# Nanobody changes against the archaeal MJ1316 domain protein

The most distinctive feature of this binding site is a tryptophan, the only one on the patch that the nanobody covered. The target was the MJ1316 RNA cyclic group end recognition domain-containing protein from Archaea. All structures and binding outcomes on this page were computed, and nobody has measured any of them.

Target: MARSAREVLNALRWRNGFGLARAEIWVSDRTRPGAMRVVPGAEVTELGRRYFSTAHARIPYYKILRILYAAEVLFERKTPGR

Starting nanobody: QVQLVESGGGSVQAGGSLRLSCAASGKTSDIIAMGWFRQAPGKEREGVAALFTSSGFTYYADSVKGRFTVSLDNAKNTVYLQMNSLKPEDTALYYCAAQPEDTKVSSSLDDIFYWGQGTQVTVSA

The predicted pose of the binder on its target:
């Protein structure tokens, strides 16, 4: 079964005591060197249908490249040239 | 508004099996995941297993992997937890939980999930 980035983020709410706040979310950002930026899970304020939100942005799930939790990779997008 | 009703708890000896059931009613179309938490005396409530209704993706706590299986009957809006090879460490109050779509992120589990009343599981040595 394939896991979506949205499902991985929501599954972090089921984890014992560690939660979304301890995650790192790597998102595509073509305006940055390396074409990506890291969003700390602690900055996430809402998990929506197509977007997750922080205080300053709504970010589509398809922009998520990786989700890390305690250095473990829980999600990694399989797109060419990554 | 979602109501959750658990059943199936009880006492067994180590190595035994139990099956928990949780029926959901109300506005269940908003539910993206259903599953189980547990709380032993003096410990914090911990996630045990979850099933995401759209994809069938499952999460299991490391302590229960290979022994517990979560499943869903969509027609009945009922989630099950099959618990095999039970250990005394599995003794706890087991809560059914349902996760609604589009929720605020909060450090409080009560703000995130709908909860059942809990059903006791006791595993004697």
């Amino acid at each position: 079964m394939a896991r979506s980035a949205r499902e991985v983020l929501n599954a972090l709410r089921w984890r014992n005591g560690f939660g979304l706040a301890r995650a790192e979310i790597w998102v595509s950002d073509r305006t940055r060197p390396g074409a990506m930026r890291v969003v700390p899970g602690a900055e996430v304020t809402e998990l929506g249908r197509r977007y997750f939100s922080t205080a300053h942005a709504r970010i589509p799930y398809y922009k998520i490249l990786r989700i890390l939790y305690a250095a473990e990779v829980l999600f990694e997008r399989k797109t060419p040239g990554r | 508004q979602v109501q959750l009703v658990e059943s199936g708890g009880g006492s067994v000896q180590a190595g035994g099996s139990l099956r928990l059931s949780c029926a959901a009613s109300g506005k269940t179309s908003d539910i993206i995941a259903m599953g189980w938490f547990r709380q032993a005396p003096g410990k914090e409530r911990e996630g045990v297993a979850a099933l995401f209704t759209s994809s069938g993706f499952t999460y299991y706590a490391d302590s229960v992997k290979g022994r517990f299986t979560v499943s869903l009957d969509n027609a009945k809006n009922t989630v099950y937890l099959q618990m095999n090879s039970l250990k005394p460490e599995d003794t706890a109050l087991y809560y059914c939980a349902a996760q609604p779509e589009d929720t605020k992120v909060s450090s409080s589990l009560d703000d995130i999930f709908y909860w059942g009343q809990g059903t006791q599981v006791t595993v004697s040595a």

Residues are numbered sequentially along each chain, not by an antibody scheme. The tryptophan is Trp14 of the target. In the starting model it lay against the nanobody's Ala33, Phe37, Ala50, Tyr59, Ala97 and Phe113. Around it the target offered several arginines (Arg3, Arg6, Arg13, Arg15, Arg49), along with Glu7 and Asn10. At one edge, the backbones of the target's Thr45 and Leu47 paired with the nanobody's third loop, CDR3. Each mutant below was compared with the working design of that moment.

## F52W + F57Y + A97P

Phe52 and Phe57 sit in CDR2, Ala97 in CDR3. Phe52 lay against the target's Glu7, Asn10 and Ala11, Phe57 against Arg3, Glu7 and Ala11, and Ala97 against Trp14.

F52W + F57Y + A97P likely disfavored complex formation, and the working design stayed as it was. In the model, Trp52 gave up Glu7 and reached Trp14 instead, while Tyr57 and Pro97 kept their predecessors' partners. Elsewhere, the binder's Ile32 let go of Asn10 and Phe113 of Arg13. These shifts were modest and don't clearly explain the result.

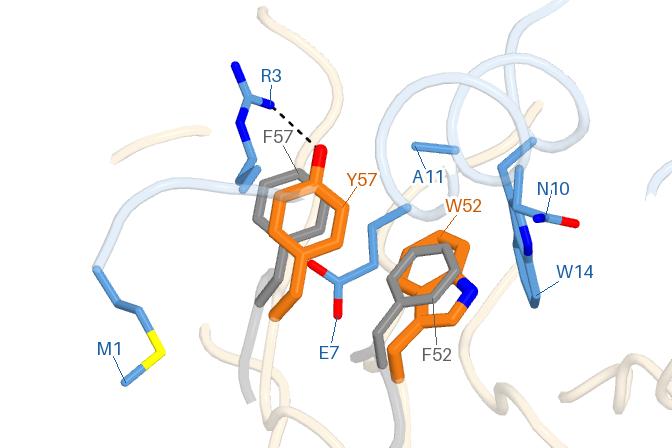
Close-up of F52W and F57Y, with the old side chains gray, the new ones orange and target residues, including Glu7, Asn10 and Trp14, blue. Here and below, any dashes link polar atoms that lie close in one sampled model; the discussion ignores those that don't recur across predictions.

## S55F + D102L

Ser55, in CDR2, hydrogen-bonded to the target's Glu7. Asp102, in CDR3, rested on Gly48 and hydrogen-bonded to the backbone of Arg49.

The mutant S55F + D102L was predicted to be affinity-lowering, so neither change was kept. Phe55 settled against the target's Arg6, Glu7 and Asn10, but Leu102 found no lasting partner, and the neighboring Glu101 lost its packing against Arg49. A likely factor is that leucine's side chain cannot hydrogen-bond, so Asp102's link to the Arg49 backbone had no replacement.

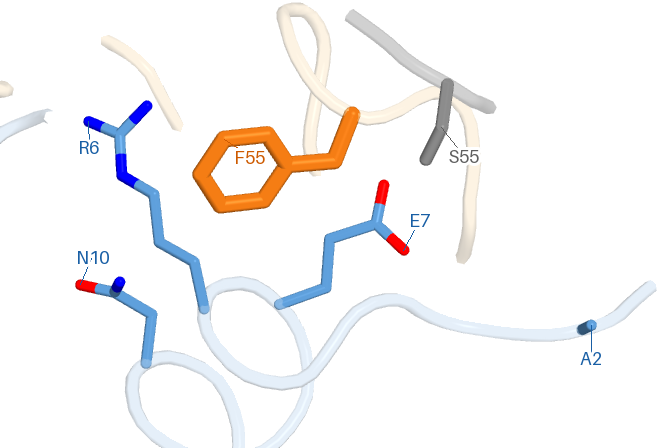
Close-up of S55F beside the target's Arg6, Glu7 and Asn10.

## S55N + I112Y + F113T

Ser55 was again the hydrogen-bonding partner of the target's Glu7. Ile112 and Phe113, late in CDR3, both lay against Arg13, and Phe113 also covered part of Trp14.

With S55N + I112Y + F113T, affinity for the target would probably decrease, and by a wide margin. The working design was unchanged. The model could not place this mutant reliably on the target, so there were no new contacts to read, and the drop can't be pinned on any one of the three changes.

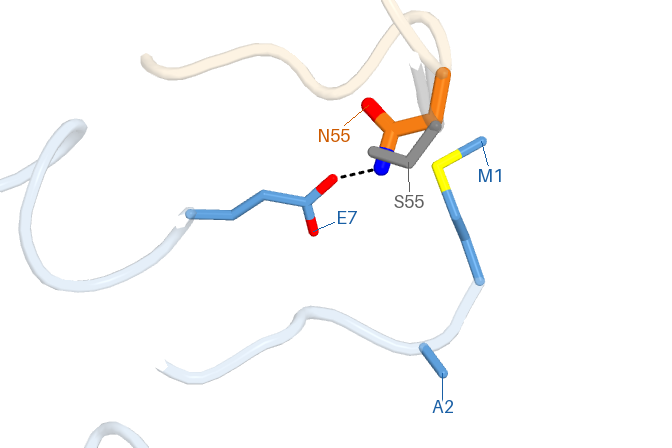
Close-up of S55N near the target's Met1, Ala2 and Glu7.

## M34E + F57K + F113S

Met34, in CDR1, came only marginally near the target's Trp14. Phe57 lay against Arg3, Glu7 and Ala11, and Phe113 against Arg13 and Trp14.

Following M34E + F57K + F113S, the complex was predicted to be less stable, and the working design carried on without these changes. Lys57 ended up close to the target's Arg3, and Ser113 held nothing steadily. Tyr59 swung from Trp14 and Arg15 toward Arg3 and Ala11, and Ile112 left Arg13. Two positive charges side by side, Lys57 and Arg3, probably repelled each other, though the other two changes may have contributed.

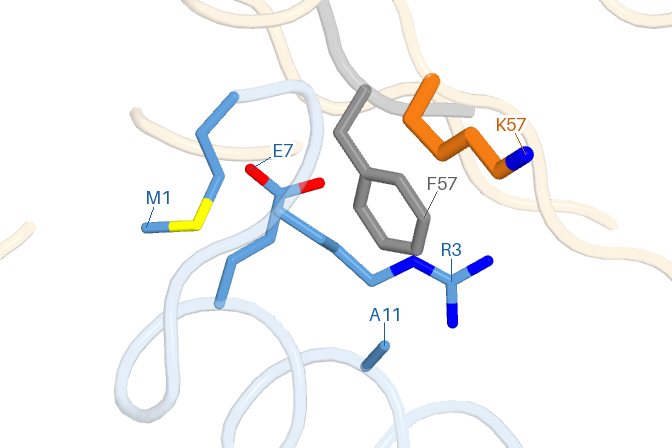
Close-up of F57K beside the target's Arg3, Glu7 and Ala11.

## S55L + G56L + V105L

Ser55 hydrogen-bonded to the target's Glu7, while its CDR2 neighbor Gly56 only grazed Met1. Val105, in CDR3, nestled among Leu20, Val44, Thr45 and Glu46 and paired with Thr45 backbone to backbone.

With S55L + G56L + V105L in place, predicted binding fell, and the mutant was set aside. Leu105 kept the backbone pairing and most of its neighbors, exchanging Leu20 for Arg13. Leu55 made no lasting contact, and both Phe52 and Phe57 drew away from Glu7. The weakened grip on Glu7 is the likeliest reason, since leucine cannot offer the hydrogen bond that serine did.

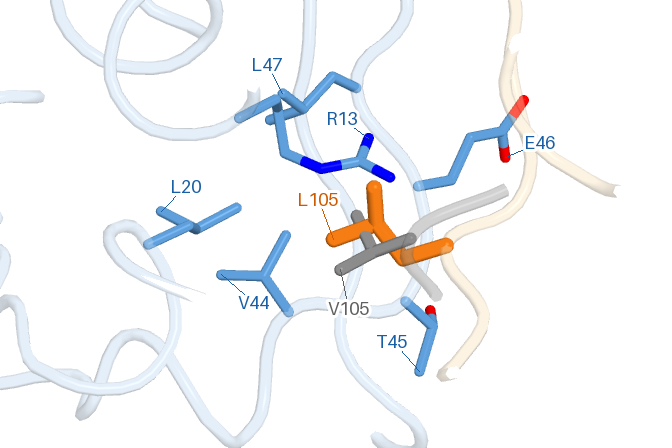
Close-up of V105L among the target's Leu20, Val44, Thr45 and Glu46.

## Q99Y + E101W + F113W

All three positions are in CDR3. Gln99 hydrogen-bonded to the target's Asn10 and Trp14, Glu101 formed salt bridges with Arg6 and Arg49, and Phe113 lay against Arg13 and Trp14.

Q99Y + E101W + F113W was likely a setback, and the working design held. Tyr99 kept a hydrogen bond to Asn10 and spread over Arg13 and Trp14, and Trp113 matched the old phenylalanine's contacts. Trp101 still lay on Arg6 and Arg49 but carried no charge. Losing both salt bridges is a plausible cause, though the trial did not isolate it.

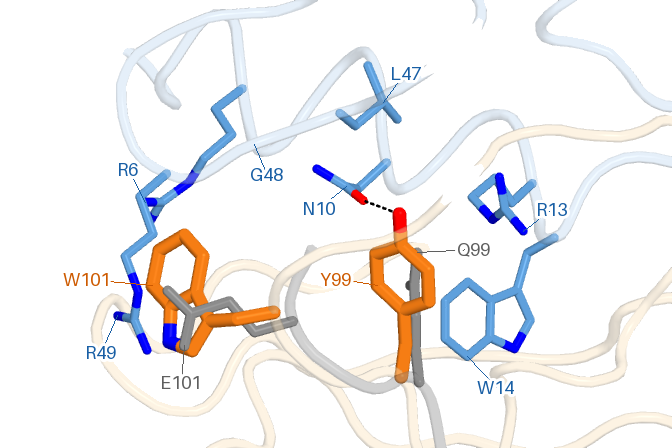
Close-up of Q99Y and E101W near the target's Arg6, Asn10, Trp14 and Arg49.

## S55G + A97W + T103W

Ser55 hydrogen-bonded to the target's Glu7, and the small Ala97 sat directly on Trp14. Thr103, in CDR3, paired with Leu47 through the backbones of both residues.

S55G + A97W + T103W likely disfavored complex formation strongly, and the working design remained. No dependable placement came out of the model, so the contacts can't explain the loss. One possibility is crowding, because tryptophan is far larger than the alanine that had fitted against Trp14.

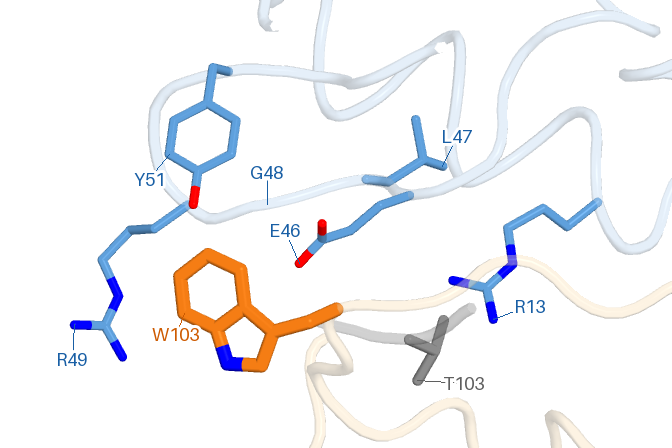
Close-up of T103W near the target's Glu46, Leu47 and Gly48.

## G35D + G56S + Y59F

Gly35, in CDR1, sat at the margin of the target's Trp14, and Gly56, in CDR2, at the margin of Met1. Tyr59, also in CDR2, lay against Trp14 and Arg15.

The mutant G35D + G56S + Y59F was predicted to be strongly affinity-lowering and was not carried forward. Again the modelled placement was too uncertain to interpret. G35D added both bulk and negative charge where there had been no side chain, which may have disturbed the fit, but no single change can be blamed.

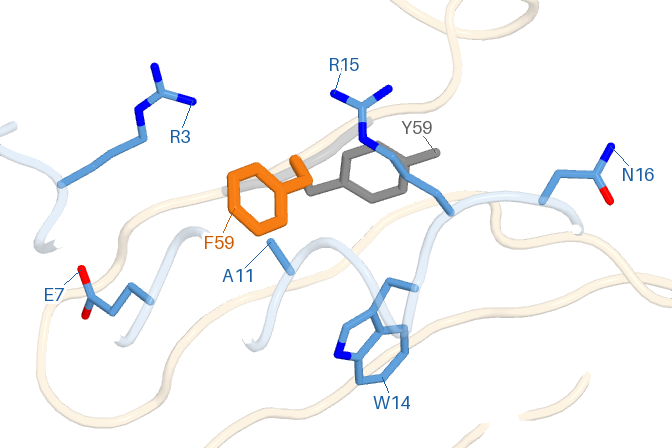
Close-up of Y59F laid onto the earlier design's pose, near the target's Trp14 and Arg15.

## L109G + F113G

Leu109, in CDR3, hardly met the target's Arg13. Phe113 lay against both Arg13 and Trp14.

In the event of L109G + F113G, affinity for the target would probably stay put. With no gain to show, the changes were not adopted. Gly113 lost both of the old contacts, and Phe52 and Phe57 moved off Glu7. In return, Ile112 reached Trp14 and the backbone of Asp111 hydrogen-bonded to Arg13. These new contacts may have covered for the missing ring, which would make Phe113 helpful but replaceable.

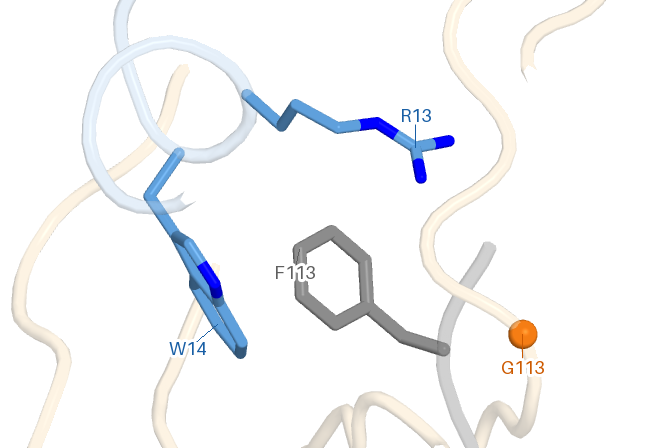
Close-up of F113G beside the target's Arg13 and Trp14.

## I32V + Y59I

Ile32, in CDR1, lay against the target's Asn10. Tyr59 covered parts of Trp14 and Arg15.

Following I32V + Y59I, the complex was predicted to be less stable, and the working design was retained. Val32 no longer held Asn10. Ile59 stayed on Trp14 and picked up Ala11 but lost Arg15. Both new side chains are smaller than the old ones, which probably cost contact area, and Tyr59's aromatic ring was gone as well.

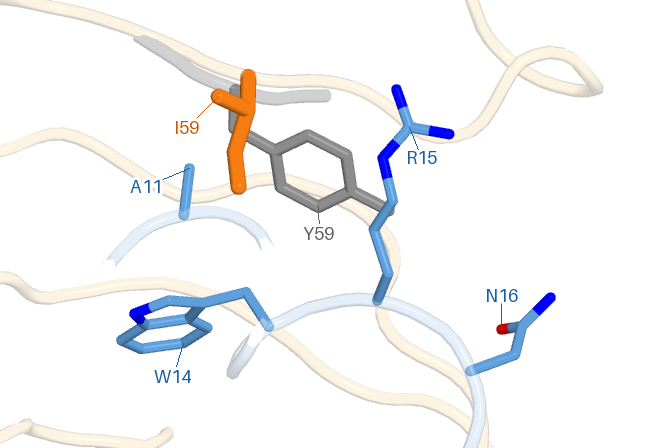
Close-up of Y59I near the target's Ala11, Trp14 and Arg15.

## F57H + T103S

Phe57 lay against the target's Arg3, Glu7 and Ala11. Thr103 paired with Leu47, backbone to backbone.

With F57H + T103S in place, predicted binding rose, and this mutant became the new working design. His57 hydrogen-bonded to Glu7 and to the backbone of Met1 while still lying against Arg3. Ser103 hydrogen-bonded to Arg13. Tyr59 turned from Trp14 and Arg15 to Arg3, where it gained a hydrogen bond. The likely reason is that polar side chains suited this charged edge of the target better, though the two changes were not tested apart.

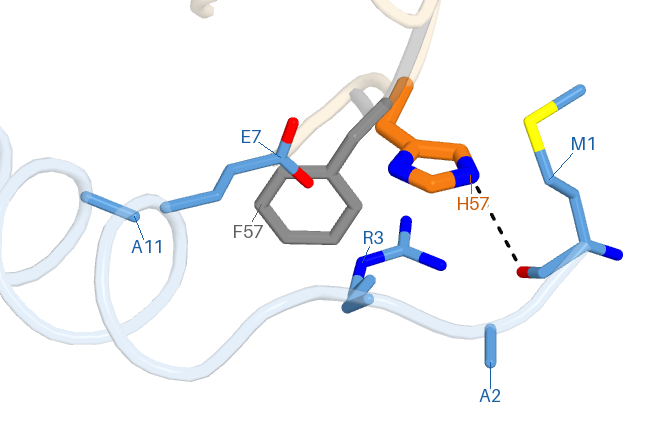
Close-up of F57H beside the target's Met1, Arg3 and Glu7.

## Q99E + V105A

In the new working design, Gln99 hydrogen-bonded to the target's Asn10 and Trp14. Val105 still filled the pocket of Leu20, Val44, Thr45 and Glu46 and kept its backbone pairing with Thr45.

Q99E + V105A was likely a wash, so the working design did not change. Glu99 formed a salt bridge with Arg13 and kept a hydrogen bond to Trp14. Ala105 held the backbone pairing but lost touch with Leu20 and Glu46. A gain in charge pairing may have been offset by the smaller side chain at 105.

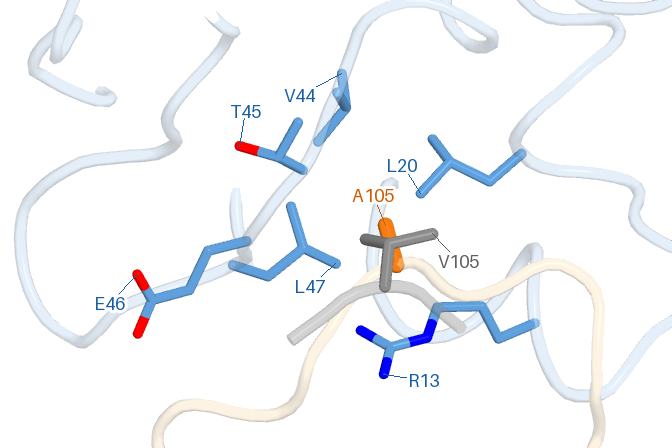
Close-up of V105A among the target's Leu20, Val44, Thr45 and Glu46.

## T53P + Q99E + K104S

Thr53, in CDR2, had no lasting contact with the target. Gln99 hydrogen-bonded to Asn10 and Trp14, and Lys104, in CDR3, hydrogen-bonded to Arg13 through its backbone.

T53P + Q99E + K104S likely favored complex formation, and all three changes entered the working design. Glu99 again formed its salt bridge with the target's Arg13, and Ser104 kept the backbone hydrogen bond. Pro53 remained without a partner. Glu101 added a backbone hydrogen bond to Arg6, and Phe113 returned to Arg13. Opposite charges at Glu99 and Arg13 probably helped, as did removing Lys104's positive charge near that arginine, but the shares can't be separated.

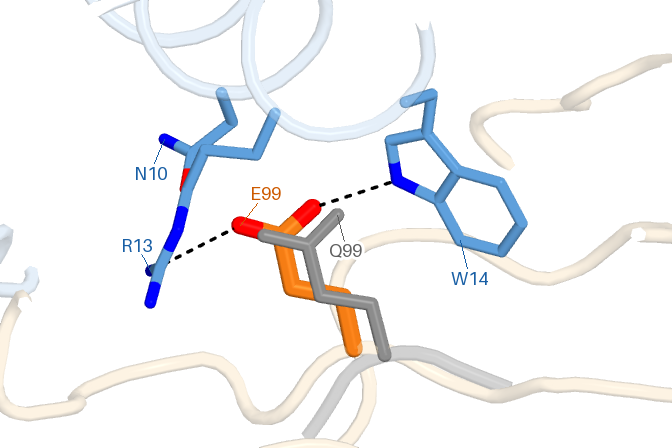
Close-up of Q99E beside the target's Asn10, Arg13 and Trp14.

## I32L + A50Q + F52Y

Ile32 now lay against the target's Arg6 and Asn10, Ala50, in CDR2, against Trp14, and Phe52 against Glu7, Asn10 and Ala11.

The mutant I32L + A50Q + F52Y was predicted to be affinity-lowering, and the working design was left alone. Gln50 and Tyr52 each hydrogen-bonded to the backbone of Ala11, and Tyr52 also to Asn10. Meanwhile Leu32 loosened its hold, Glu99 lost its packing on Asn10 and Trp14, and Asp102 left Gly48. The new polar contacts probably did not repay that lost packing.

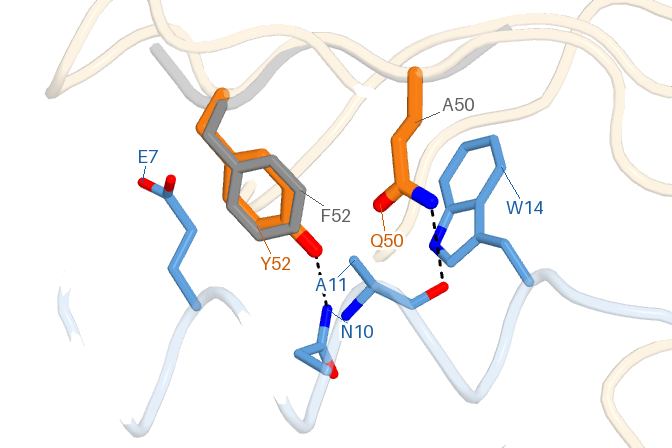
Close-up of F52Y and A50Q near the target's Glu7, Asn10, Ala11 and Trp14.

## H57E + E101D

His57 hydrogen-bonded to the target's Glu7 and to the Met1 backbone, and lay against Arg3. Glu101 held Arg6 and Arg49 through salt bridges.

In the event of H57E + E101D, affinity for the target would probably decrease, so His57 and Glu101 stayed. Asp101 reproduced the old contacts. Glu57 formed a salt bridge with Arg3 but lost Met1 and Glu7, and Tyr59 also withdrew from both Arg3 and Glu7. A negative side chain so near the target's own Glu7 was probably unfavorable, which points toward position 57 without proving it.

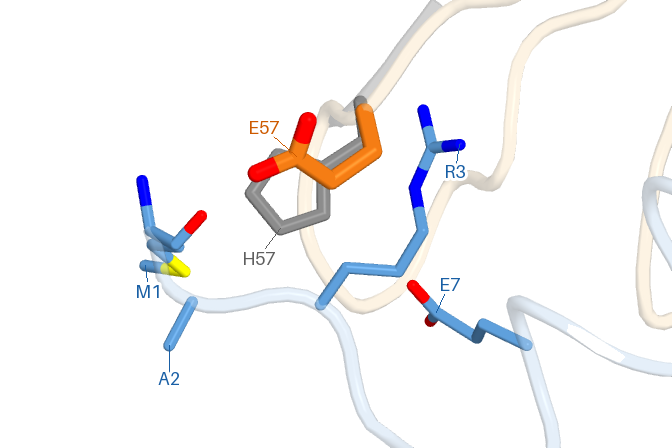
Close-up of H57E beside the target's Met1, Arg3 and Glu7.

## A50E + A97F + F113R

Ala50 and Ala97 both sat against the target's Trp14, and Phe113 against Trp14 and Arg13.

Following A50E + A97F + F113R, the complex was predicted to be much less stable, and the working design stood. The model gave no trustworthy placement, so the contacts leave the cause open. Arg113 would have brought a positive charge toward the target's Arg13, and Phe97 far more bulk than alanine. Either could have hurt.

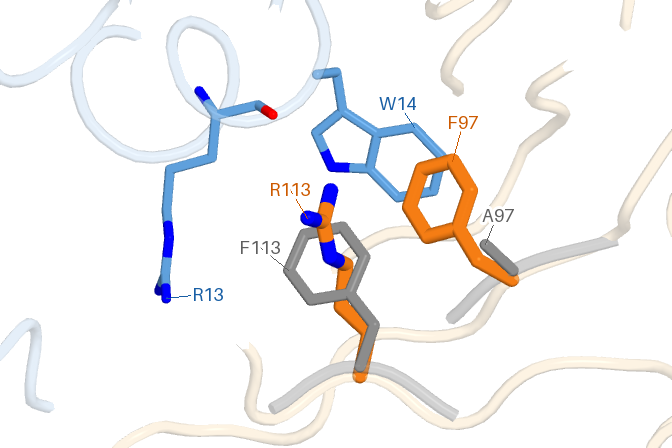
Close-up of F113R and A97F laid onto the earlier design's pose, near the target's Arg13 and Trp14.

## The final design

The best design overall was the mutant carrying F57H, T103S, T53P, Q99E and K104S, predicted to bind far better than the starting nanobody.

Final nanobody: QVQLVESGGGSVQAGGSLRLSCAASGKTSDIIAMGWFRQAPGKEREGVAALFPSSGHTYYADSVKGRFTVSLDNAKNTVYLQMNSLKPEDTALYYCAAEPEDSSVSSSLDDIFYWGQGTQVTVSA

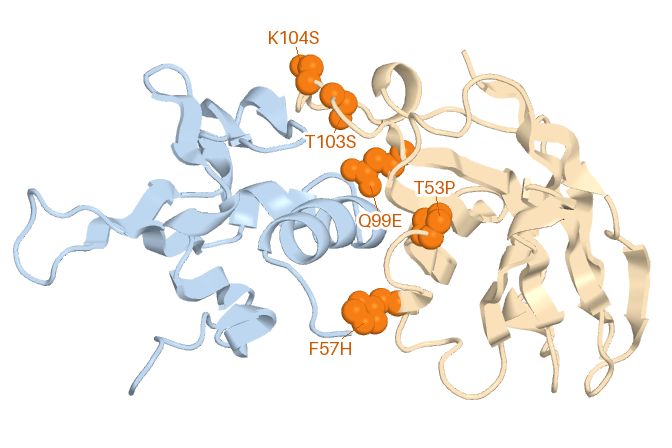
The whole final complex, with the target pale blue, the nanobody pale orange and the side chains that differ from the start shown as orange spheres.

## What this target wants from a binder

The predictions favor small residues against the target's Trp14. Ala50 and Ala97 filled that role, and every larger replacement there came with a loss, though always alongside other changes. Phe52 and Tyr59 were best left aromatic and unaltered, as was Ile32, with the same caveat. Phe113 was more forgiving: its loss was tolerated once, alongside L109G.

Acidic side chains suited the arginines. Glu99 faced Arg13 and Glu101 faced Arg6 and Arg49. Near Glu7, the predictions favor polar, uncharged partners: Ser55, whose every replacement accompanied a loss, and histidine at 57, where tyrosine, lysine and glutamate all appeared in weaker mutants. Serine served well at 103 and 104, and a medium-sized hydrophobic residue such as Val105 fitted the edge by Thr45.

The things to avoid are positive charge beside the target's arginines, negative charge beside Glu7 and large side chains crowded onto Trp14. Since nearly every change was tested in company, these remain leanings of the model rather than settled rules.